The target is the ATP-binding domain protein of an ABC transporter from Streptococcus urinalis.

Target sequence: MFFQAMMDDYAENPRLFILSTHLIQEVENYLTHVIMLKEGQVFLNESIEVVQAKSIKVQQANVSDRNIIGKKQLGSFEEYYLFDDISEDDQELILANGGKLDHYDLQTLFNYLMEV

Starting nanobody (both chains are numbered sequentially as shown): DVQLVESGGGLVQPGGSLRLSCAASGRTFSRRTMGWFRQAPGKEREFVVAINPFGGTYDAVSLEGRFTISRDNAKNTVYLQINSLRPEDTAVYYCASSNGRFIPGPFTEDNVDYWGQGTLVTVSS

Computed backbone of the complex, before any changes:
């Protein structure tokens, strides 16, 4: 109800909206920028495009030198959740060595970052 | 071990801009808060600005937002953009690699694991 009312208003009168929420899945597709606070300080401050590009999960690859924020057991393998820039060359190397790459959503990023 | 190499220093006119780069070697760059310190002639080295791995930034209040830090983990590089240069900005600028992913509170030399050799910025008066 609130979000639909806000979107109806935006369509008629576009302007800057600043939202504070823990229900990120409901708003993620409409965001342009993300700020996360931790212990009263700016912890994350990035455009949504940068955030989505850095939100990478990897399995069957050595990523010990990357910014790992979480992991999950996936059968006999571990899936590592990263927040990091991975060059095109390094992505190709991961895939060539049998690794798998995919992206994860902003809610997942938030949940892992609050546990860091 | 981590090695940090600064570049981009030089002589500039007041009101000009300069971009410093810090190329890092080592395996853990992506997991560290990175920062810039500076040391003017005859003064103690002072904190300028820092950036954590998640894009959070903070600077010394006295710098009035003229210093912008950024990082590119794919290139293991940290940048410092200095705008509206003043003669008092003349200093050797040092890249610093911290001992942590997130440094709550003041970023001091006690938080630094590795220093660069420094690059000289001179602003003519």
């Amino acid at each position: 109800m609130f979000f639909q009312a806000m979107m109806d208003d935006y369509a008629e009168n576009p302007r800057l909206f600043i939202l504070s929420t823990h229900l990120i899945q409901e708003v993620e597709n409409y965001l342009t920028h993300v700020i996360m606070l931790k212990e009263g300080q700016v912890f994350l401050n990035e455009s949504i495009e940068v955030v989505q590009a850095k939100s990478i999960k990897v399995q069957q690859a050595n990523v010990s030198d990357r910014n790992i924020i979480g992991k999950k057991q996936l059968g006999s393998f571990e899936e590592y959740y990263l927040f990091d820039d991975i060059s095109e060359d390094d992505q190709e190397l991961i895939l060539a060595n049998g690794g798998k790459l995919d992206h994860y959503d902003l809610q997942t990023l938030f949940n892992y970052l609050m546990e860091v | 071990d981590v090695q940090l190499v600064e570049s981009g220093g030089g002589l500039v006119q007041p009101g000009g801009s300069l971009r410093l780069s810090c190329a890092a070697s080592g395996r853990t760059f992506s997991r560290r808060t990175m920062g810039w310190f500076r040391q003017a002639p005859g003064k103690e080295r002072e904190f300028v600005v820092a950036i954590n791995p998640f894009g959070g930034t903070y600077d010394a209040v006295s710098l009035e937002g003229r210093f912008t830090i950024s990082r590119d983990n794919a290139k293991n590089t940290v940048y410092l953009q200095i705008n509206s240069l003043r003669p008092e900005d003349t200093a050797v600028y040092y890249c610093a690699s911290s001992n942590g992913r997130f440094i709550p509170g003041p970023f001091t030399e006690d938080n630094v694991d590795y220093w660069g050799q420094g690059t000289l910025v001179t602003v003519s008066s």

Every structure and every change in binding described here is a prediction, not a measurement.

The first variant makes the substitution Y58→F in the binder's CDR2, where the tyrosine has no steady contact with the target. When it is applied, binding should weaken sharply against the starting design, which serves as the reference. The variant cannot be placed on the target with confidence. Only a hydroxyl is removed, and the contacts do not explain the loss.

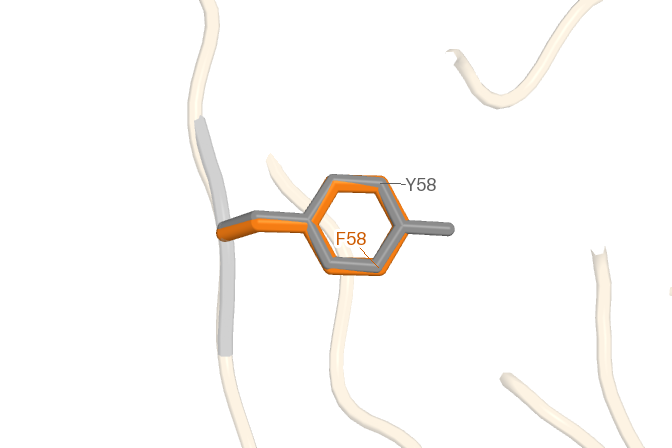
Y58→F laid onto the earlier design's pose, with the old side chain gray and the new one orange; target residues, blue in other close-ups, are too distant to be drawn. Each close-up shows one of several predicted models, with close polar atoms joined by dashes; some don't hold up in repeat predictions, and the text doesn't count them.

P104→Y replaces a CDR3 proline that grazes target E39 and Q41. Predicted affinity falls far below that of the reference, and no reliable binding arrangement emerges. Proline restricts the backbone, so it may hold the loop in a shape that tyrosine cannot maintain.

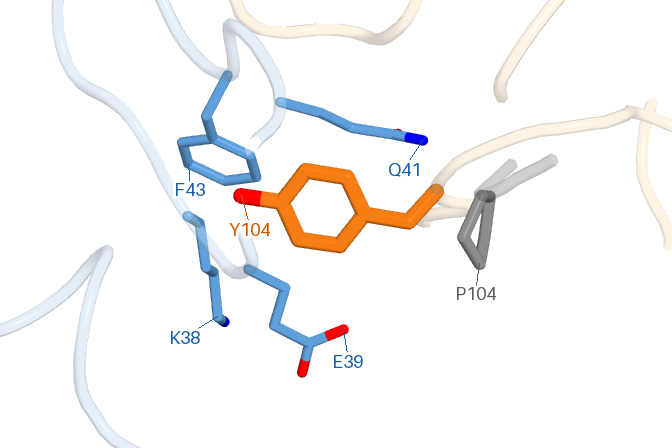
P104→Y with target K38, E39, Q41 and F43.

G56→V alters a CDR2 glycine whose backbone hydrogen-bonds to the backbone of target F43. With valine here, the binder is expected to bind much less readily, and its position becomes uncertain. A branched side chain probably fits poorly where the main chains run so close, or disfavors a bend that glycine allows.

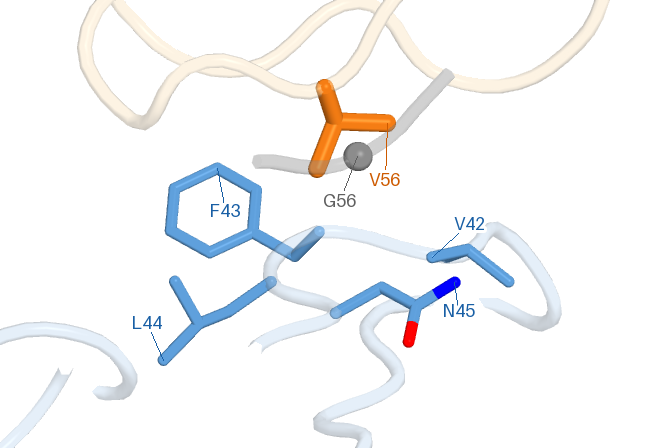
G56→V beside target V42, F43, L44 and N45.

I103→L changes a CDR3 residue in light contact with target Q41. Once it is applied, the interaction should weaken greatly. No dependable model of the complex results. Leucine is the same size as isoleucine but branches farther from the backbone, which may alter the loop's preferred shape.

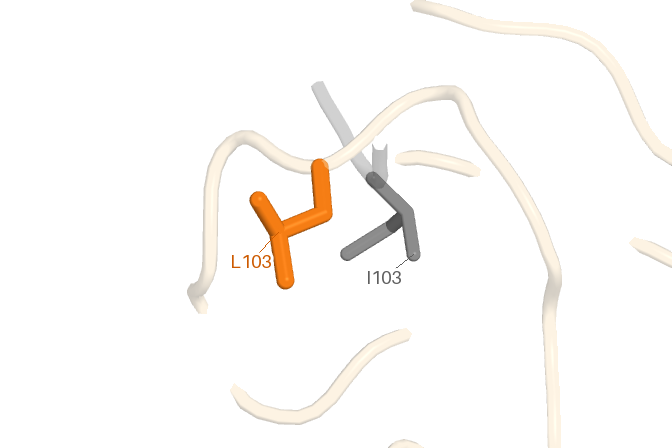
I103→L laid onto the earlier design's pose, with no target residue near enough to draw.

N52→D puts an acid in place of a CDR2 asparagine that hydrogen-bonds to the backbone of target F43. Computed affinity drops steeply relative to the reference, and the binding mode is unresolved. Asparagine can donate a hydrogen bond, whereas charged aspartate only accepts them, a likely mismatch if the partner is a backbone carbonyl.

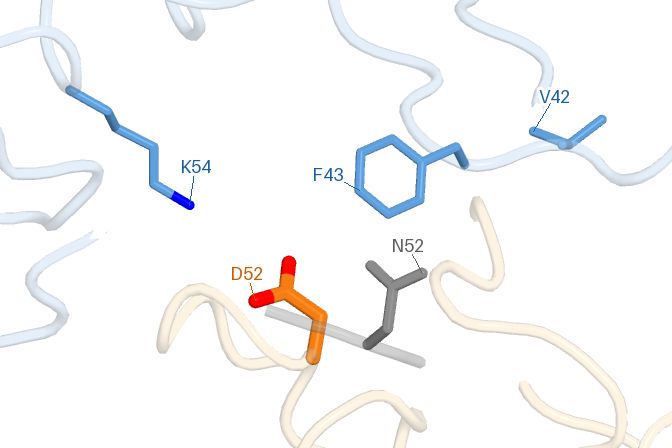
N52→D with target V42, F43 and K54.

G55→H adds a side chain where CDR2 brushes target F43, N45 and E46. The binder is predicted to bind about as before, so the reference stays. Histidine hydrogen-bonds to and rests against target E46 and K54, and the backbone of binder I103 gains a hydrogen bond to target Q41. The cost of stripping water from these polar groups may cancel the benefit.

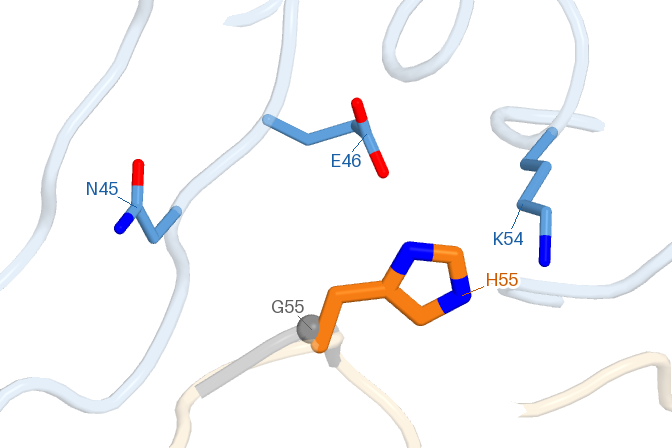
G55→H with target N45, E46 and K54.

P53→A removes a CDR2 proline that only skims target N67 and F83. With this substitution, binding should be far weaker. The variant finds no convincing position on the target. The proline may matter mainly for orienting binder F54, which nestles among target F43, L44, N67, I69, F83 and L113.

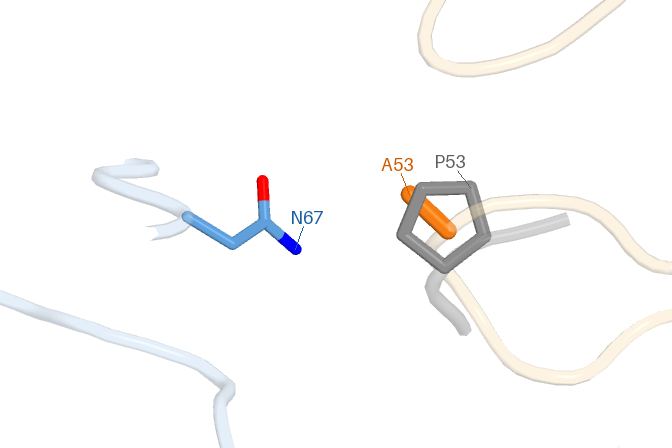
P53→A laid onto the earlier design's pose, near target N67.

T57→W places a large aromatic ring at a CDR2 position with no lasting target contact. Predicted affinity increases, and this variant becomes the reference. The tryptophan touches target V42 and N45 only lightly. It may cover a little surface or steady the loop, but such faint contacts do not fully explain the gain.

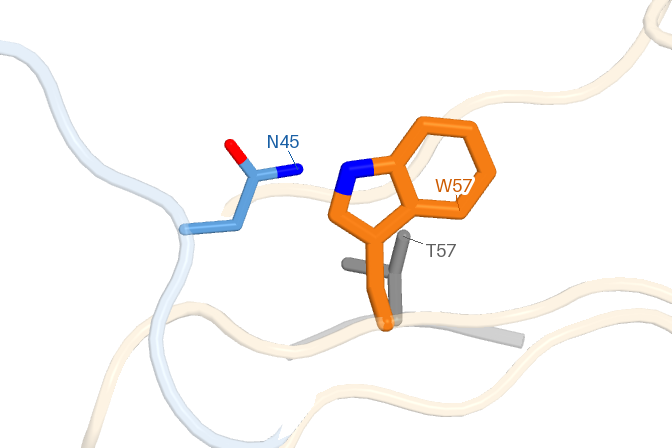
T57→W near target N45.

P104→Y is now made alongside W57, again replacing the proline that grazes target E39 and Q41. The binder is expected to engage the target much less readily than the new reference does. Its placement is once more unreliable, suggesting that the change in CDR2 does not relax the constraints on CDR3.

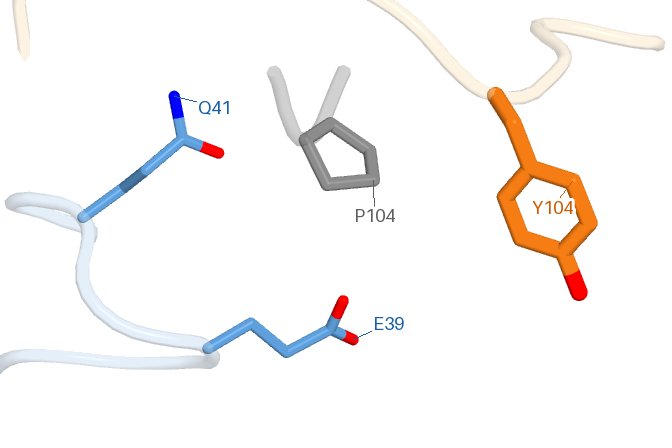
P104→Y laid onto the earlier design's pose, with target E39 and Q41.

F102→L exchanges a CDR3 ring that lies against target F43 for a smaller aliphatic group. When it is applied, binding should remain about the same, and the reference keeps phenylalanine. Leucine still meets target F43, although binder G56 loses its backbone hydrogen bond to that residue. Hydrophobic contact here seems not to require an aromatic ring.

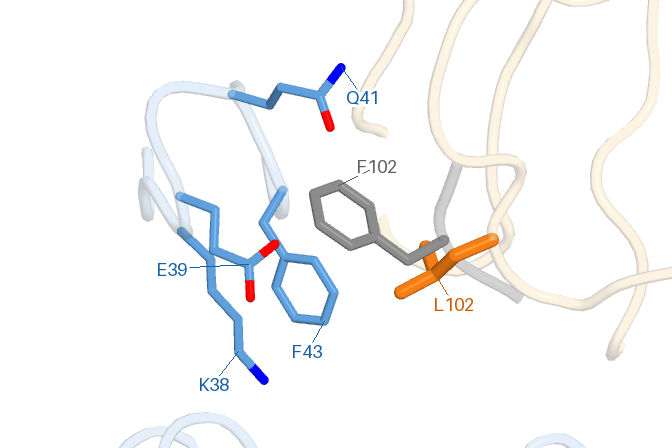
F102→L with target K38, E39, Q41 and F43.

P53→S puts a small polar residue in place of the proline at the edge of target N67 and F83. Modelled affinity is far lower than the reference's, with no trustworthy bound arrangement. Serine and alanine differ in polarity yet fare alike, which points to the loss of proline's ring as the likely cause.

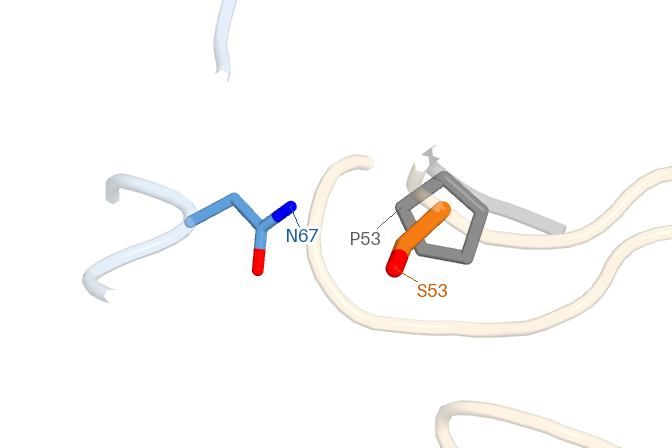
P53→S laid onto the earlier design's pose, near target N67.

G55→N returns to the glycine that brushes target F43, N45 and E46. The binder is now predicted to bind much more readily, and this variant, carrying N55 and W57, becomes the reference. Asparagine hydrogen-bonds to the backbone of target N45 and lies against target E46. Its compact amide may reach the main chain in a way that histidine does not.

Contacts also shift elsewhere. Binder T28 settles against target D65, and binder D72 is no longer close to target D85, which may ease repulsion between the acids. Binder R31 loses a hydrogen bond to the backbone of target S64, and binder A74 leaves target D85. Part of the gain may therefore come from a wider adjustment of the fit.

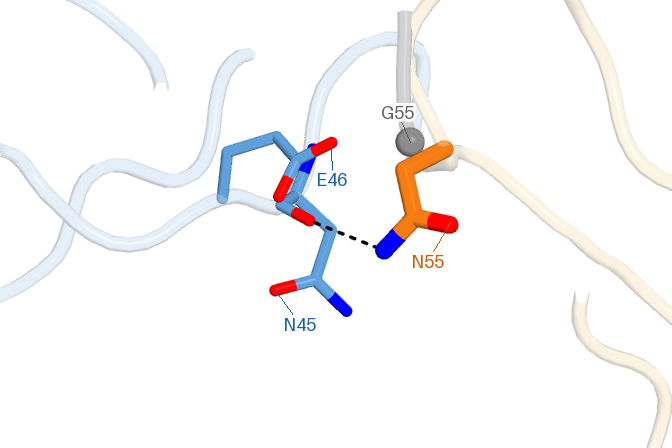
G55→N with target N45 and E46.

P104→Q gives a flexible polar side chain to the position that lightly meets target E39 and Q41. With it in place, binding should weaken. Glutamine merely grazes target Q41, and binder G105 loses its backbone hydrogen bond to that residue. Binder F102 also parts from target E39, and binder F54 from target N67. As with tyrosine, the result suggests that proline positions its neighbors.

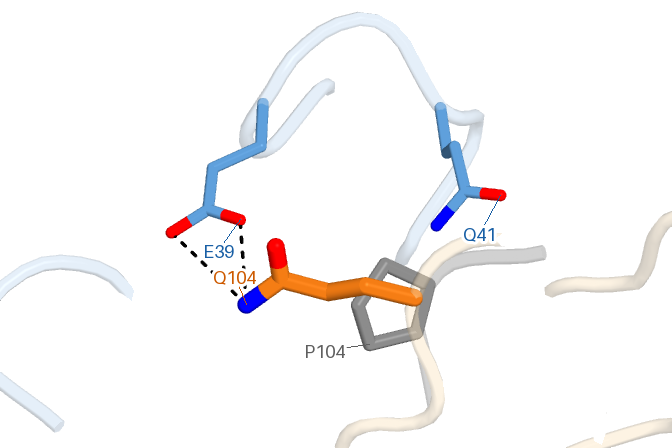
P104→Q with target E39 and Q41.

F102→W enlarges a ring that, in this reference, sits against target K38, E39 and F43. Predicted affinity roughly matches the reference, which is retained. Tryptophan contacts target Q41 and F43. Binder R31 regains its hydrogen bond to the backbone of target S64, while target N67 loses its contact with binder F54 and its hydrogen bond with binder R101. Phenylalanine, leucine and tryptophan all reach target F43, which may be why they perform similarly.

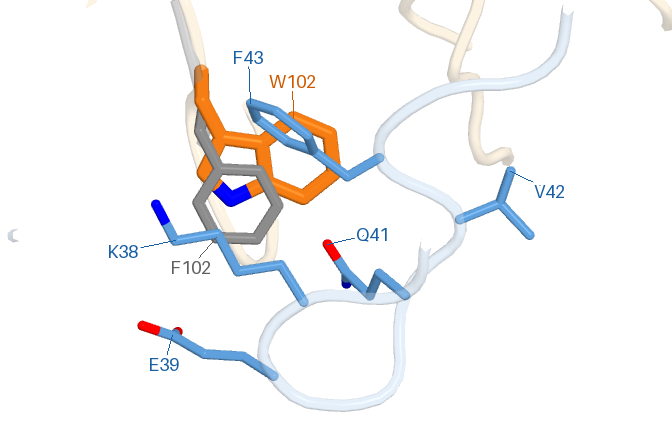
F102→W with target K38, E39, Q41, V42 and F43.

R31→L replaces a CDR1 arginine that lies along target R66 and N67. The binder is expected to bind far less readily, and it cannot be positioned with confidence. Leucine lacks arginine's reach and positive charge, either of which may matter beside a polar target loop that includes D65.

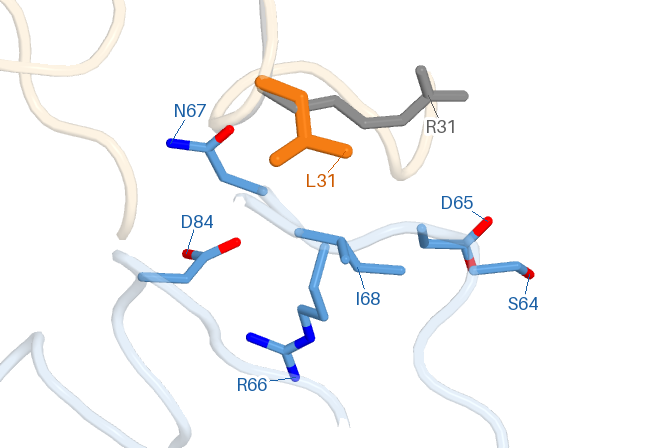
R31→L laid onto the earlier design's pose, with target S64, D65, R66, N67, I68 and D84.

Y58→F is repeated on the current reference, where the tyrosine just reaches target Q41. When it is applied, binding should again weaken greatly. Phenylalanine keeps the faint contact, while binder T28 loses touch with target D65. The hydroxyl may support the nanobody's own structure, since the interface changes hardly account for so large an effect.

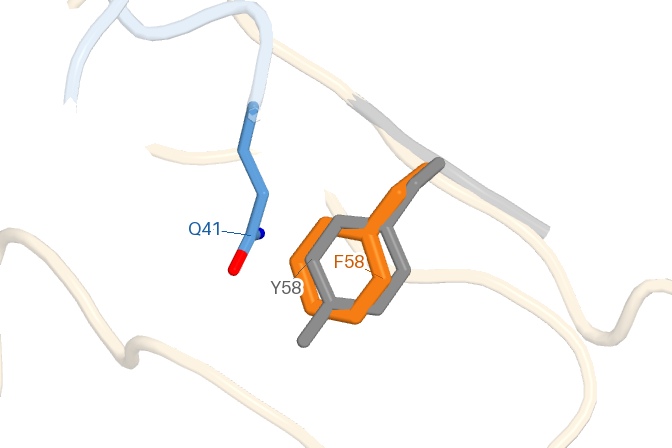
Y58→F near target Q41.

S30→I replaces a CDR1 serine that hydrogen-bonds to target D84. Computed affinity falls far below the reference's. Isoleucine loses that bond and instead presses against target R66 and N67, where binder R31 had been packed. R31 now hydrogen-bonds to the backbones of target S64 and R66, and binder T28 leaves target D65. The new contacts apparently cannot make up for a small hydroxyl paired with a carboxylate.

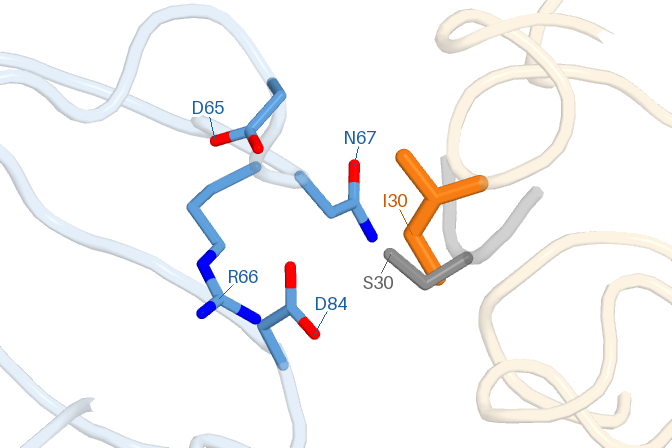
S30→I with target D65, R66, N67 and D84.

N52→S shortens the residue that hydrogen-bonds to the backbone of target F43. The binder is predicted to bind less readily. Serine keeps such a bond and sits against F43, and hydrogen bonds appear between binder R31 and target S64 and between binder I103 and target Q41. However, binder T28, R31 and F54 lose their packing against target D65, R66 and N67, respectively. A shorter donor may preserve the bond only by shifting the rest of the interface.

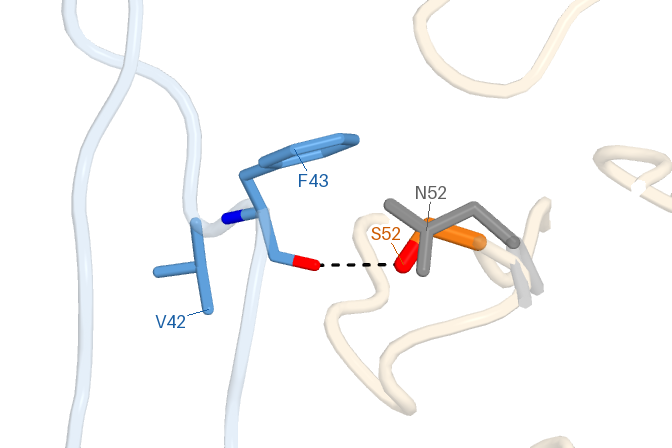
N52→S with target V42 and F43.

The best design overall is G55→N + T57→W. It is predicted to bind far better than the starting nanobody, with moderate confidence in the modelled interface.

Final sequence: DVQLVESGGGLVQPGGSLRLSCAASGRTFSRRTMGWFRQAPGKEREFVVAINPFNGWYDAVSLEGRFTISRDNAKNTVYLQINSLRPEDTAVYYCASSNGRFIPGPFTEDNVDYWGQGTLVTVSS

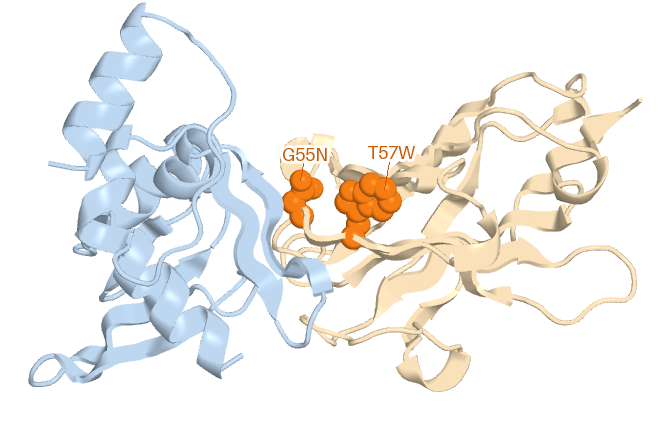
The whole final complex, with the target pale blue, the binder pale orange and the side chains that differ from the start as orange spheres.

The predictions favor a binder whose CDR2 follows the target strand from F43 to E46. Binder F54 supplies an aromatic ring to the largely hydrophobic patch formed by target F43, L44, I69, F83 and L113. On either side, asparagines at binder positions 52 and 55 hydrogen-bond to the target's backbone. Tryptophan helps at position 57 despite making little contact.

In CDR1, they favor polar residues: serine at 30 to pair with target D84, and arginine at 31 along target R66 and N67. Binder R27 forms a salt bridge with target D65, though no variant tests it. In CDR3, position 102 accepts hydrophobic side chains of different sizes against target F43, while binder R101 hydrogen-bonds to target N67 and I68, and the backbone of binder G105 to target Q41.

The predictions argue against an acid or a shorter side chain at binder position 52, and against aliphatic replacements at 30 and 31. They also favor keeping the binder's P53, G56, Y58, I103 and P104, which probably shape the loops. Against this target, a residue with little contact is not necessarily free to change, even to a close chemical relative.